A tryptophan in a helix near the C-terminus is the most distinctive residue of this site on uL22, a protein of the large ribosomal subunit, here from the Microgenomates group. The starting binder is a nanobody whose framework rests against that ring while its CDR loops reach a helix earlier in the target's sequence.

The target: MLIKAEQKFIRMSSTKLRFVANSIRKMDPERAIAYLEYLPKRAAMPLVKTIKQALANARNNLKLTDNLVIRELSVGEGPRYKRGMAASKGQYHPIVKKTAHIRVILETVEQKKGGKRWDKKLTQSVSEQA

The starting nanobody: QVQLQESGGGLVQAGGSLRLSCAASGRNIRPVRMGWFRQAPGKEREFVAAVYRVSGTTYYADSVKGRFTISRDNAKNTVFLQMNSLKPEDTAVYYCAGEFVVKSRGRLTENYYWGKGTQVTVSS

Modelled complex:
């Protein structure tokens, strides 16, 4: 089952957003949020918001209890806006503001697999610490 | 560094209930998932239940599904395990476990932590 969330017309360049999105594309959604919340990058917060919205859509609106994985995390270019800024002697200087769109698609996977995988990781981590 | 502290274990009669708590402490930690494992004498440690911090999604081992309920308090980085309809087979040391993203020396790493465990004994 696929769950979608989007944010459109984000006041940020698609290049900045895509760079950060690539770093978390292979993570599960919960891990991605935790990682992004630590990043000192302005581009992390729109991604967090969109992923959180997708999780809320799955859990709260559709009442899904299965494990979720990121099927798609894409960043599209949005429209550009020109703004003027007054300068000395009444000159007018255009400023271009870039926008972008984020799409997150989550997919359901078997819950047993998620729980069993976590058990193996925890057991291995304890051995390495000892 | 993350420290996990369990509480709420004890002795209870079959059919009774107990509520376990686990509080996580540490600086610059972000929980991803917290939960419970248990280990009975002479047996391997087994998964019991877990809950994701953000979504609140829960997972249960088949042996406890319907009897145990896991919940969380994100403000205190605490998880709870409500154990109802306890059976002698539930007797074990219950360990809190957690998956965290930890910031150390400017790096973000995934780390897994265990608590010290709390004894739960269910008498016949």
């Amino acid at each position: 089952m696929l769950i979608k969330a989007e944010q459109k017309f984000i006041r940020m360049s698609s290049t900045k957003l895509r760079f950060v999105a690539n770093s978390i594309r292979k993570m599960d959604p919960e891990r991605a949020i935790a990682y992004l919340e630590y990043l000192p990058k302005r581009a992390a917060m729109p991604l967090v918001k969109t992923i959180k919205q997708a999780l809320a859509n799955a859990r709260n609106n559709l009442k899904l209890t299965d494990n979720l994985v990121i099927r798609e995390l894409s960043v599209g270019e949005g429209p550009r806006y020109k703004r003027g800024m007054a300068a000395s002697k009444g000159q007018y200087h255009p400023i271009v503001k870039k926008t972008a769109h984020i799409r997150v698609i989550l997919e359901t996977v078997e819950q047993k697999k998620g729980g069993k995988r976590w058990d193996k990781k925890l057991t291995q981590s304890v051995s390495e610490q000892a | 560094q993350v420290q996990l502290q369990e509480s709420g274990g004890g002795l209870v009669q079959a059919g009774g209930s107990l509520r376990l708590s686990c509080a996580a402490s540490g600086r610059n930690i972000r929980p991803v998932r917290m939960g419970w494992f248990r280990q009975a004498p002479g047996k391997e440690r087994e998964f019991v239940a877990a809950v994701y911090r953000v979504s609140g999604t829960t997972y249960y081992a088949d042996s406890v599904k319907g009897r145990f309920t896991i919940s969380r308090d994100n403000a205190k980085n605490t998880v709870f395990l409500q154990m109802n309809s306890l059976k002698p087979e539930d007797t074990a040391v219950y360990y809190c476990a957690g998956e965290f993203v930890v910031k150390s020396r400017g790096r973000l790493t995934e780390n897994y932590y265990w608590g010290k465990g709390t004894q739960v004994t269910v008498s016949s």

All structures and binding changes here are computed predictions, and none has been checked by measurement. Numbering is sequential along each chain, with no antibody scheme. Edits are always in the binder, and each mutant is built on and compared with the best design so far.

What happens with Pro31→Met, Arg33→Pro and Arg53→Tyr together? Pro31 grazes target Ala34, Arg33 lies against target Trp118 and near the like charge of target Arg31, and Arg53 brushes target Glu30 and Glu37. The mutant is far less likely to bind, by the model. It has no reliable docked position, so contacts cannot show which edit is responsible.

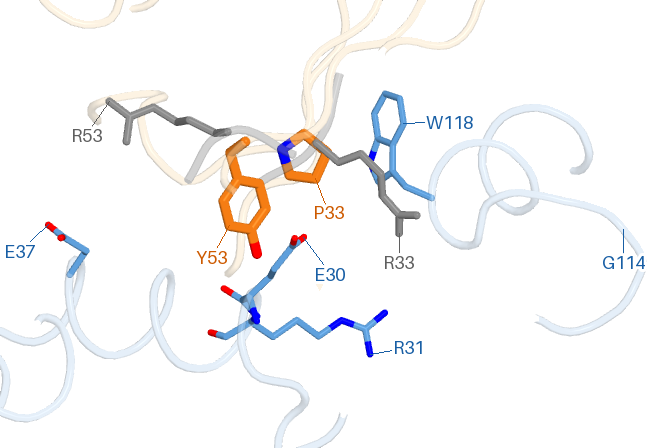
Arg33→Pro and Arg53→Tyr near target Arg31, Glu37 and Trp118, with old side chains gray, new ones orange and target residues blue. Here and below, any dashes link polar atoms that lie close in one sampled model; the discussion ignores those that don't recur across predictions.

How do Ser55→Arg, Ala97→Pro and Tyr112→Ser fare? In CDR2, Ser55 hydrogen-bonds to target Glu30. In CDR3, Ala97 and Tyr112 both sit against target Trp118 and Leu122. The combination is predicted to be deleterious. Arg55 adds a backbone hydrogen bond with target Arg59, but Pro97 and Ser112 hardly reach the target. Lost cover over the tryptophan probably outweighs the gain.

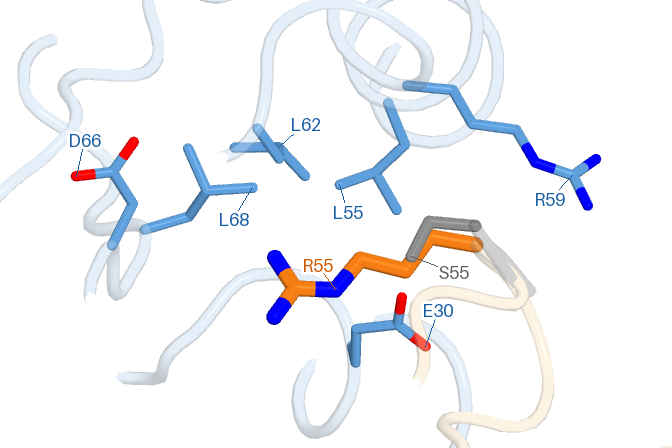
Ser55→Arg beside target Glu30, Leu55 and Arg59.

What about Asn28→Pro, Gly35→Thr and Thr57→Glu? Asn28 meets target Tyr38 through packing and a backbone hydrogen bond, Gly35 just reaches target Trp118, and Thr57 skims target Arg59, Thr65 and Asp66. This is expected to be a much weaker binder. The model cannot place it with confidence. Proline may disturb the CDR1 backbone, though its effect is not isolated.

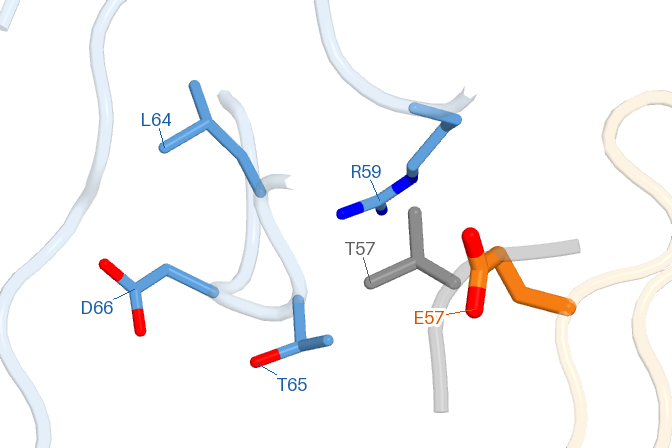
Thr57→Glu near target Arg59, Thr65 and Asp66.

Where do Pro31→Leu, Tyr59→Met and Gly98→Tyr lead? Tyr59 contacts target Asn67 and Gln111, while Pro31 is at the edge of target Ala34 and Gly98 at the edge of target Trp118 and Leu122. The predicted effect is strongly deleterious. No dependable complex emerges. One possibility is that a tyrosine ring cannot fit where glycine sat.

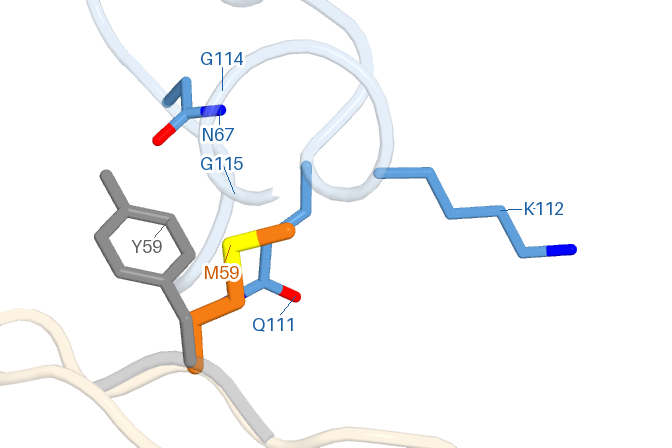
Tyr59→Met near target Asn67 and Gln111, with the mutant laid onto the earlier design's pose.

What does Lys103→Leu do alone? This CDR3 lysine lies against target Tyr38. The mutant is more likely to bind, by the model, and becomes the best design so far. Leucine touches the same ring, so the gain probably comes from a better chemical match: a hydrophobic side chain covers an aromatic surface without bringing a charge that prefers water.

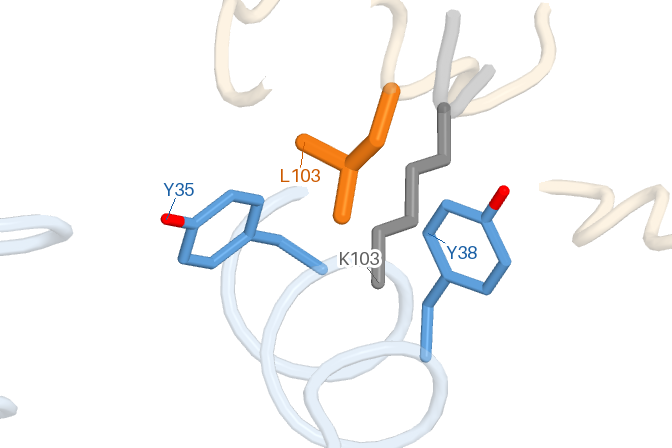
Lys103→Leu by target Tyr35 and Tyr38, with the old binder laid onto the new pose.

With Leu103 in place, what comes of Val32→Asn, Gly56→Gln and Tyr112→Ile? Val32 rests on target Glu30 and Arg31, Gly56 has no lasting contact, and Tyr112 covers target Trp118, Lys121 and Leu122. A much weaker binder is expected. The nanobody shifts, Ile112 loses all of that packing, and framework Phe37 and Phe47 lose contacts on the same helix. As with serine earlier, a smaller residue at 112 seems unable to replace the ring.

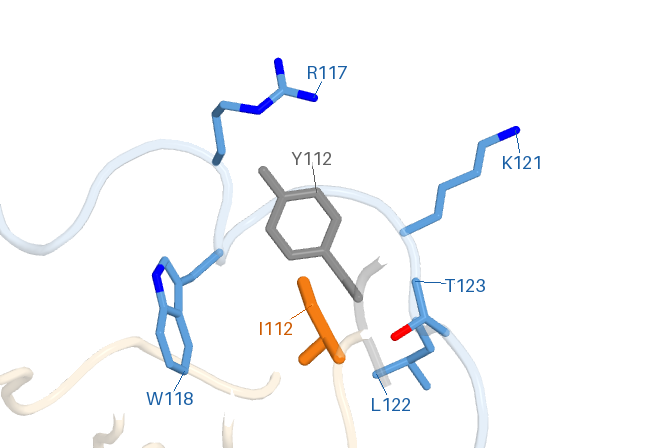
Tyr112→Ile near target Trp118, Lys121 and Leu122.

How does the site respond to Gly35→Ile, Tyr59→Leu and Leu103→Asn? Gly35 is marginally in touch with target Trp118, Tyr59 leans on target Gln111, and Leu103 on target Tyr38. Binding becomes far less likely, by the model. Ile35 now presses on target Trp118 and Leu122, but binder Tyr112 loses the tryptophan, and Leu59 and Asn103 make only glancing contacts. The added bulk may displace existing packing, and polar asparagine is probably a poor cover for Tyr38.

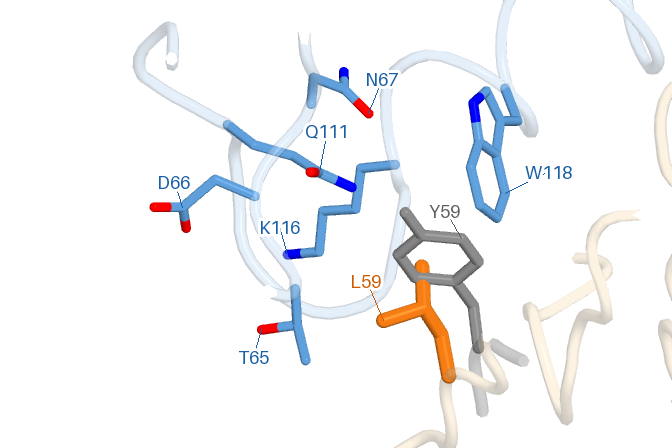
Tyr59→Leu among target Thr65, Gln111 and Trp118.

And Arg33→Ile, Ser55→Met and Glu110→Leu? Arg33 rests on target Trp118, Ser55 hydrogen-bonds to target Glu30, and Glu110 has no steady partner in the current model. The set is predicted to be beneficial, and all three edits carry forward. Ile33 keeps the tryptophan contact, and Leu110 lies against target Arg31. Met55 makes backbone hydrogen bonds with target Glu30 and Arg59 and nestles among those two, Leu55 and Thr65. Broader nonpolar packing and less positive charge near target Arg31 may both help, but the credit cannot be divided.

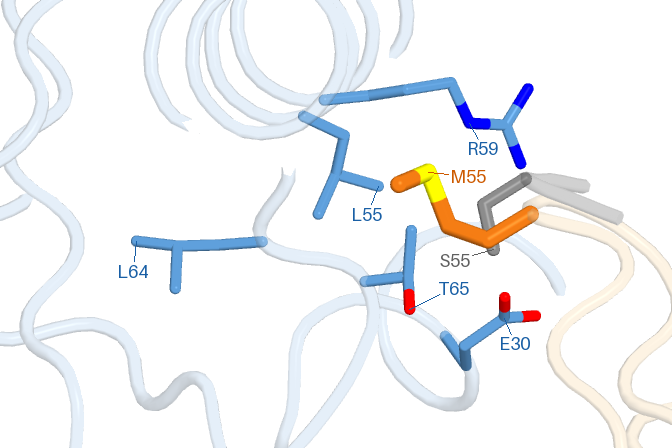
Ser55→Met among target Glu30, Leu55, Arg59 and Thr65.

What follows from Gly35→Val, Met55→Glu and Leu103→Phe? Gly35 skims target Trp118, Met55 fills the patch between target Glu30 and Thr65, and Leu103 sits on target Tyr38. The prediction is for a far weaker binder. The pose moves: Val35 meets target Trp118 and Leu122, Glu55 loses the backbone hydrogen bonds, and Phe103 comes away from the target. A carboxylate beside target Glu30 is plausibly repelled, and crowding at binder position 35 may contribute.

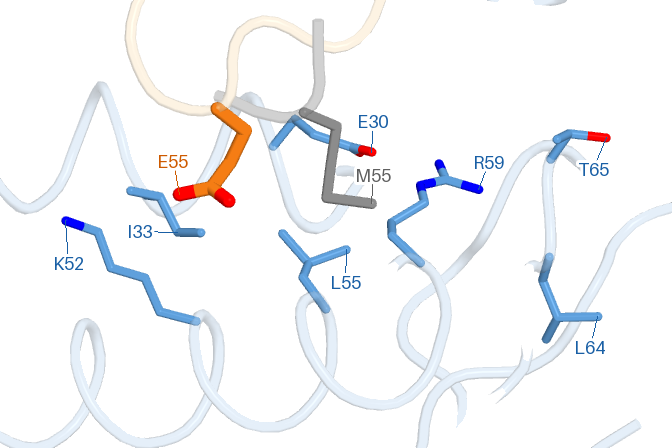
Met55→Glu near target Glu30, Leu55 and Arg59.

What if the edits are Tyr59→His, Glu99→Asp and Leu108→Val? Tyr59 now touches target Gly115. Glu99 forms a salt bridge with target Arg31 and a hydrogen bond with target Trp118, and Leu108 spans target Tyr35, Tyr38 and Leu39. This mutant is less likely to bind, by the model. His59 moves to target Lys116, Asp99 keeps the salt bridge but loses the tryptophan, and Val108 no longer reaches Leu39. Shorter reach may be the cost, suggesting that the same charge is not enough at 99.

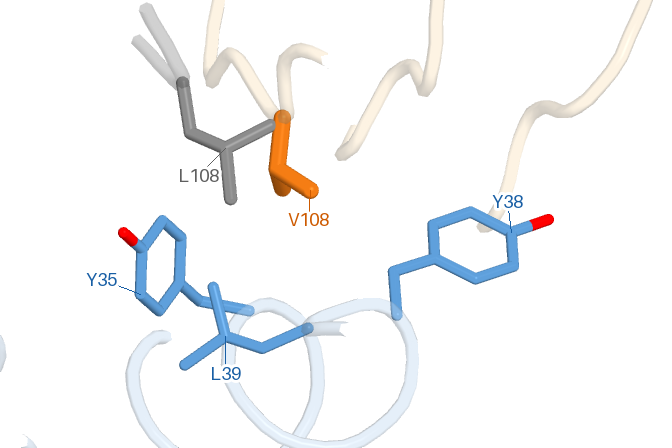
Leu108→Val by target Tyr35, Tyr38 and Leu39.

What is the effect of Gly35→Tyr, Arg53→Tyr and Gly98→Ser? Both glycines only brush target Trp118, and Arg53 brushes target Glu30. Together the edits are predicted to be deleterious. The new Tyr35 hydrogen-bonds to target Arg31 and packs against target Trp118 and Leu122, while Tyr53 and Ser98 contribute little. However, the nanobody shifts and CDR1 loses contacts with target Glu30, Glu37 and Tyr38. New contacts at 35 seem to come at the expense of the overall fit.

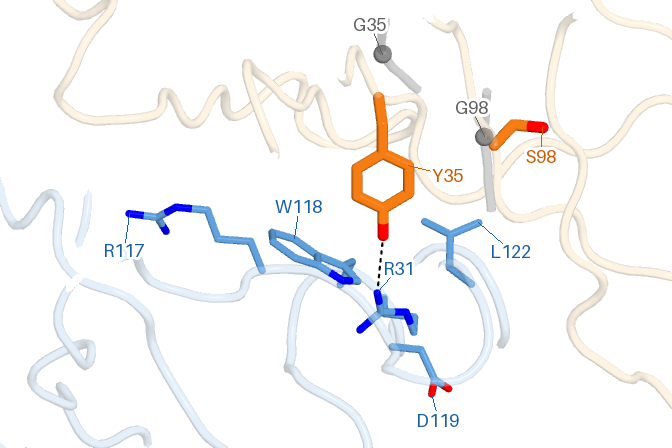
Gly35→Tyr and Gly98→Ser near target Arg31, Trp118 and Leu122.

How does Val54→Lys fare by itself? Val54 tucks against target Glu30 and Ile33, and its backbone hydrogen-bonds to Glu30. A much weaker binder is expected. Lysine gains a salt bridge with target Glu37, but the pose shifts, the Glu30 contacts disappear and binder Asn28 leaves target Tyr38. The new ion pair apparently cannot pay for unseating CDR2.

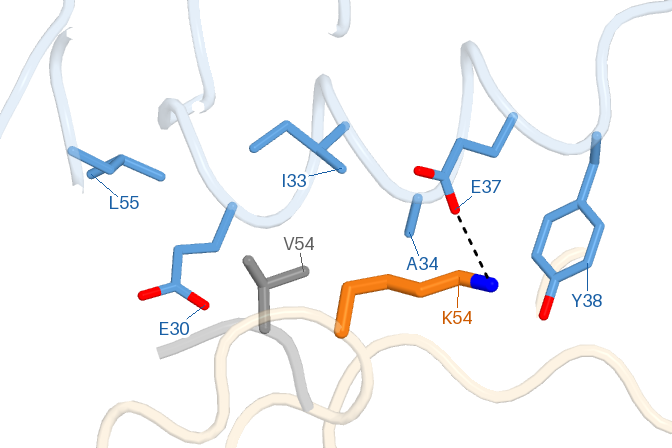
Val54→Lys near target Glu30, Ile33 and Glu37.

What about Val101→Lys? This CDR3 valine sits among target Ala34, Tyr35 and Tyr38. The edit is predicted to be highly deleterious. The model finds no convincing way to dock the mutant, probably because a long, charged side chain does not suit a snug hydrophobic spot.

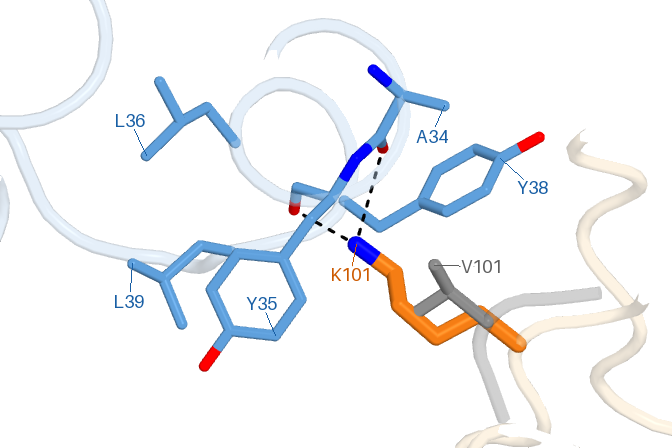
Val101→Lys by target Ala34, Tyr35 and Tyr38.

What do Pro31→Val, Val102→Thr and Leu108→Pro bring? Pro31 grazes target Ala34, Val102 has no regular contact, and Leu108 lies across target Tyr35, Tyr38 and Leu39. The mutant is expected to be a stronger binder and becomes the best design so far. Val31 and Thr102 touch the target only lightly, and Pro108 keeps the tyrosines but gives up Leu39. Elsewhere, binder Asn28 and Leu103 gain hydrogen bonds with target Tyr38, and binder Arg53 pairs with target Glu37. The loops may be better shaped, though no edit is isolated. Since Val108 also lost Leu39, that contact alone seems not to decide the outcome.

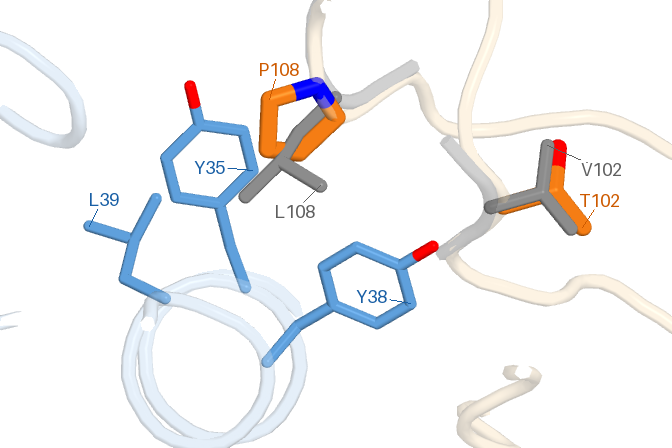
Leu108→Pro and Val102→Thr beside target Tyr35, Tyr38 and Leu39.

What happens with Val54→Pro? Val54 still packs against target Glu30 and Ile33 and makes its backbone hydrogen bond. The mutant is less likely to bind, by the model. Proline, which has no backbone NH to donate, touches target Ile33 and Ala34 but loses Glu30, and binder Asn28 loses contacts with target Tyr38. Lysine also let go of Glu30, which suggests that valine matters for seating the loop there.

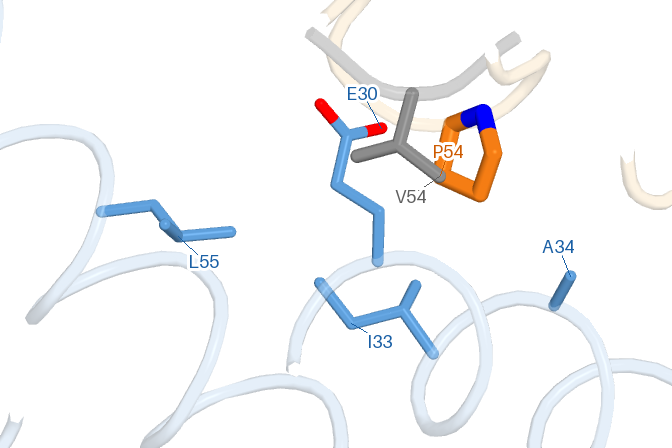
Val54→Pro near target Glu30, Ile33 and Ala34.

How do Val31→Ile, Tyr59→Glu and Leu110→Phe compare? Val31 skims target Ala34, Tyr59 skims target Asp66, Gln111 and Lys116, and Leu110 rests on target Arg31. The set is predicted to be neutral and is not kept. Ile31 changes little, Glu59 has no steady partner, and Phe110 spreads over target Met27, Arg31 and Tyr35. Binder Asn28 loses its hydrogen bonds to target Tyr38, so gains and losses may cancel.

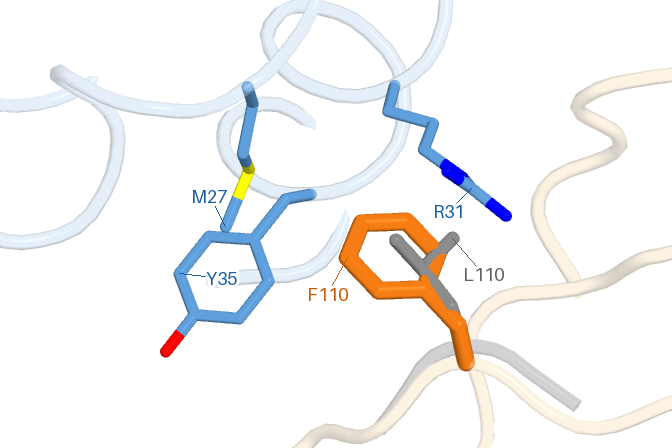
Leu110→Phe among target Met27, Arg31 and Tyr35.

What results from Ala50→Ser, Tyr59→Arg and Leu103→Phe? Ala50 adjoins target Trp118, Tyr59 is at the fringe of the interface, and Leu103 holds target Tyr38 by packing and a backbone hydrogen bond. The mutant is about as likely to bind as before, by the model, so the best design so far stands. Ser50 and Phe103 preserve the old contacts, and Arg59 stays peripheral. Phenylalanine is evidently tolerated at 103 here, so its earlier detachment may have reflected the accompanying edits.

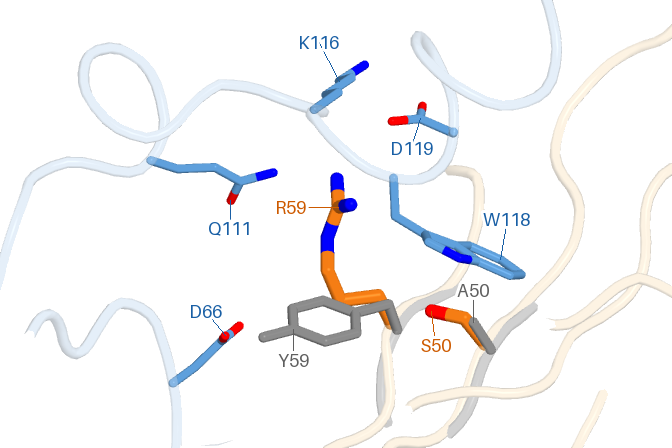
Tyr59→Arg and Ala50→Ser near target Asp66, Gln111 and Trp118.

What does Arg53→Val do alone? Arg53 forms a salt bridge with target Glu37. The mutant is expected to be a much weaker binder. Valine makes no lasting contact, binder Val54 loses its backbone hydrogen bond to target Glu30, and binder Asn28 and Val32 lose contacts too. The salt bridge was absent from an earlier improved design, so arginine may also support the surrounding loops.

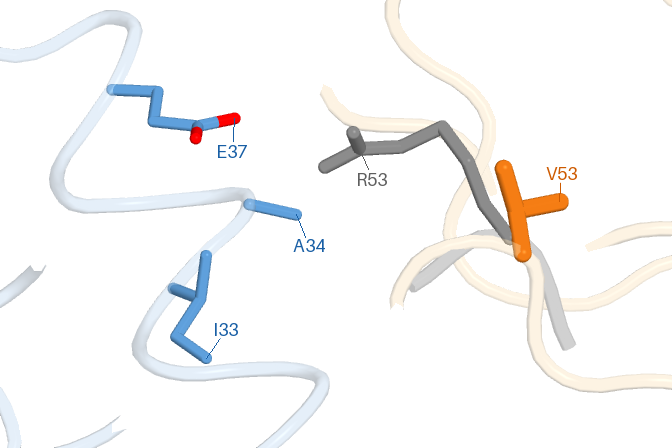
Arg53→Val near target Ile33, Ala34 and Glu37.

The best design overall carries Pro31→Val, Arg33→Ile, Ser55→Met, Val102→Thr, Lys103→Leu, Leu108→Pro and Glu110→Leu. It is far more likely to bind than the starting nanobody, by the model, and its interface is predicted with confidence.

Its sequence: QVQLQESGGGLVQAGGSLRLSCAASGRNIRVVIMGWFRQAPGKEREFVAAVYRVMGTTYYADSVKGRFTISRDNAKNTVFLQMNSLKPEDTAVYYCAGEFVTLSRGRPTLNYYWGKGTQVTVSS

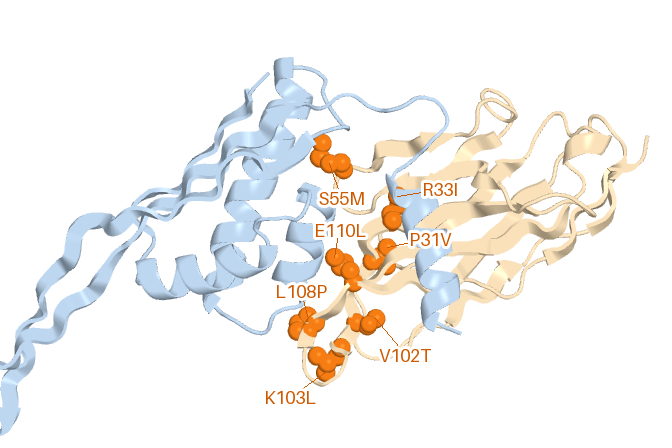
The whole final complex, with the target pale blue, the binder pale orange and side chains that differ from the start as orange spheres.

So what does this target want? Around its Trp118 and Leu122, the predictions favor hydrophobic and aromatic cover from binder Ile33, Phe37, Phe47, Tyr112 and Trp114, with a small residue at 50. Around its Tyr35 and Tyr38, they favor uncharged packing from binder Val101, Pro108 and leucine or phenylalanine at 103, plus hydrogen bonds from Asn28. Near its Glu30, they favor binder Val54 and Met55, which combine nonpolar packing with backbone hydrogen bonds. Charge suits specific partners: binder Arg53 with target Glu37, and binder Glu99 with target Arg31, which a hydrophobic residue at 110 also covers. Binder position 59 accepts either charge in the final setting.

The predictions argue against lysine at binder positions 54, 101 and 103, proline at 54 and valine at 53. Less certainly, because other edits came along, they also disfavor glutamate at 55, a shorter acid at 99, losing the ring at 112, and replacing Gly35 or Gly98. An added contact appears to be worth little if it moves the rest of the nanobody out of place.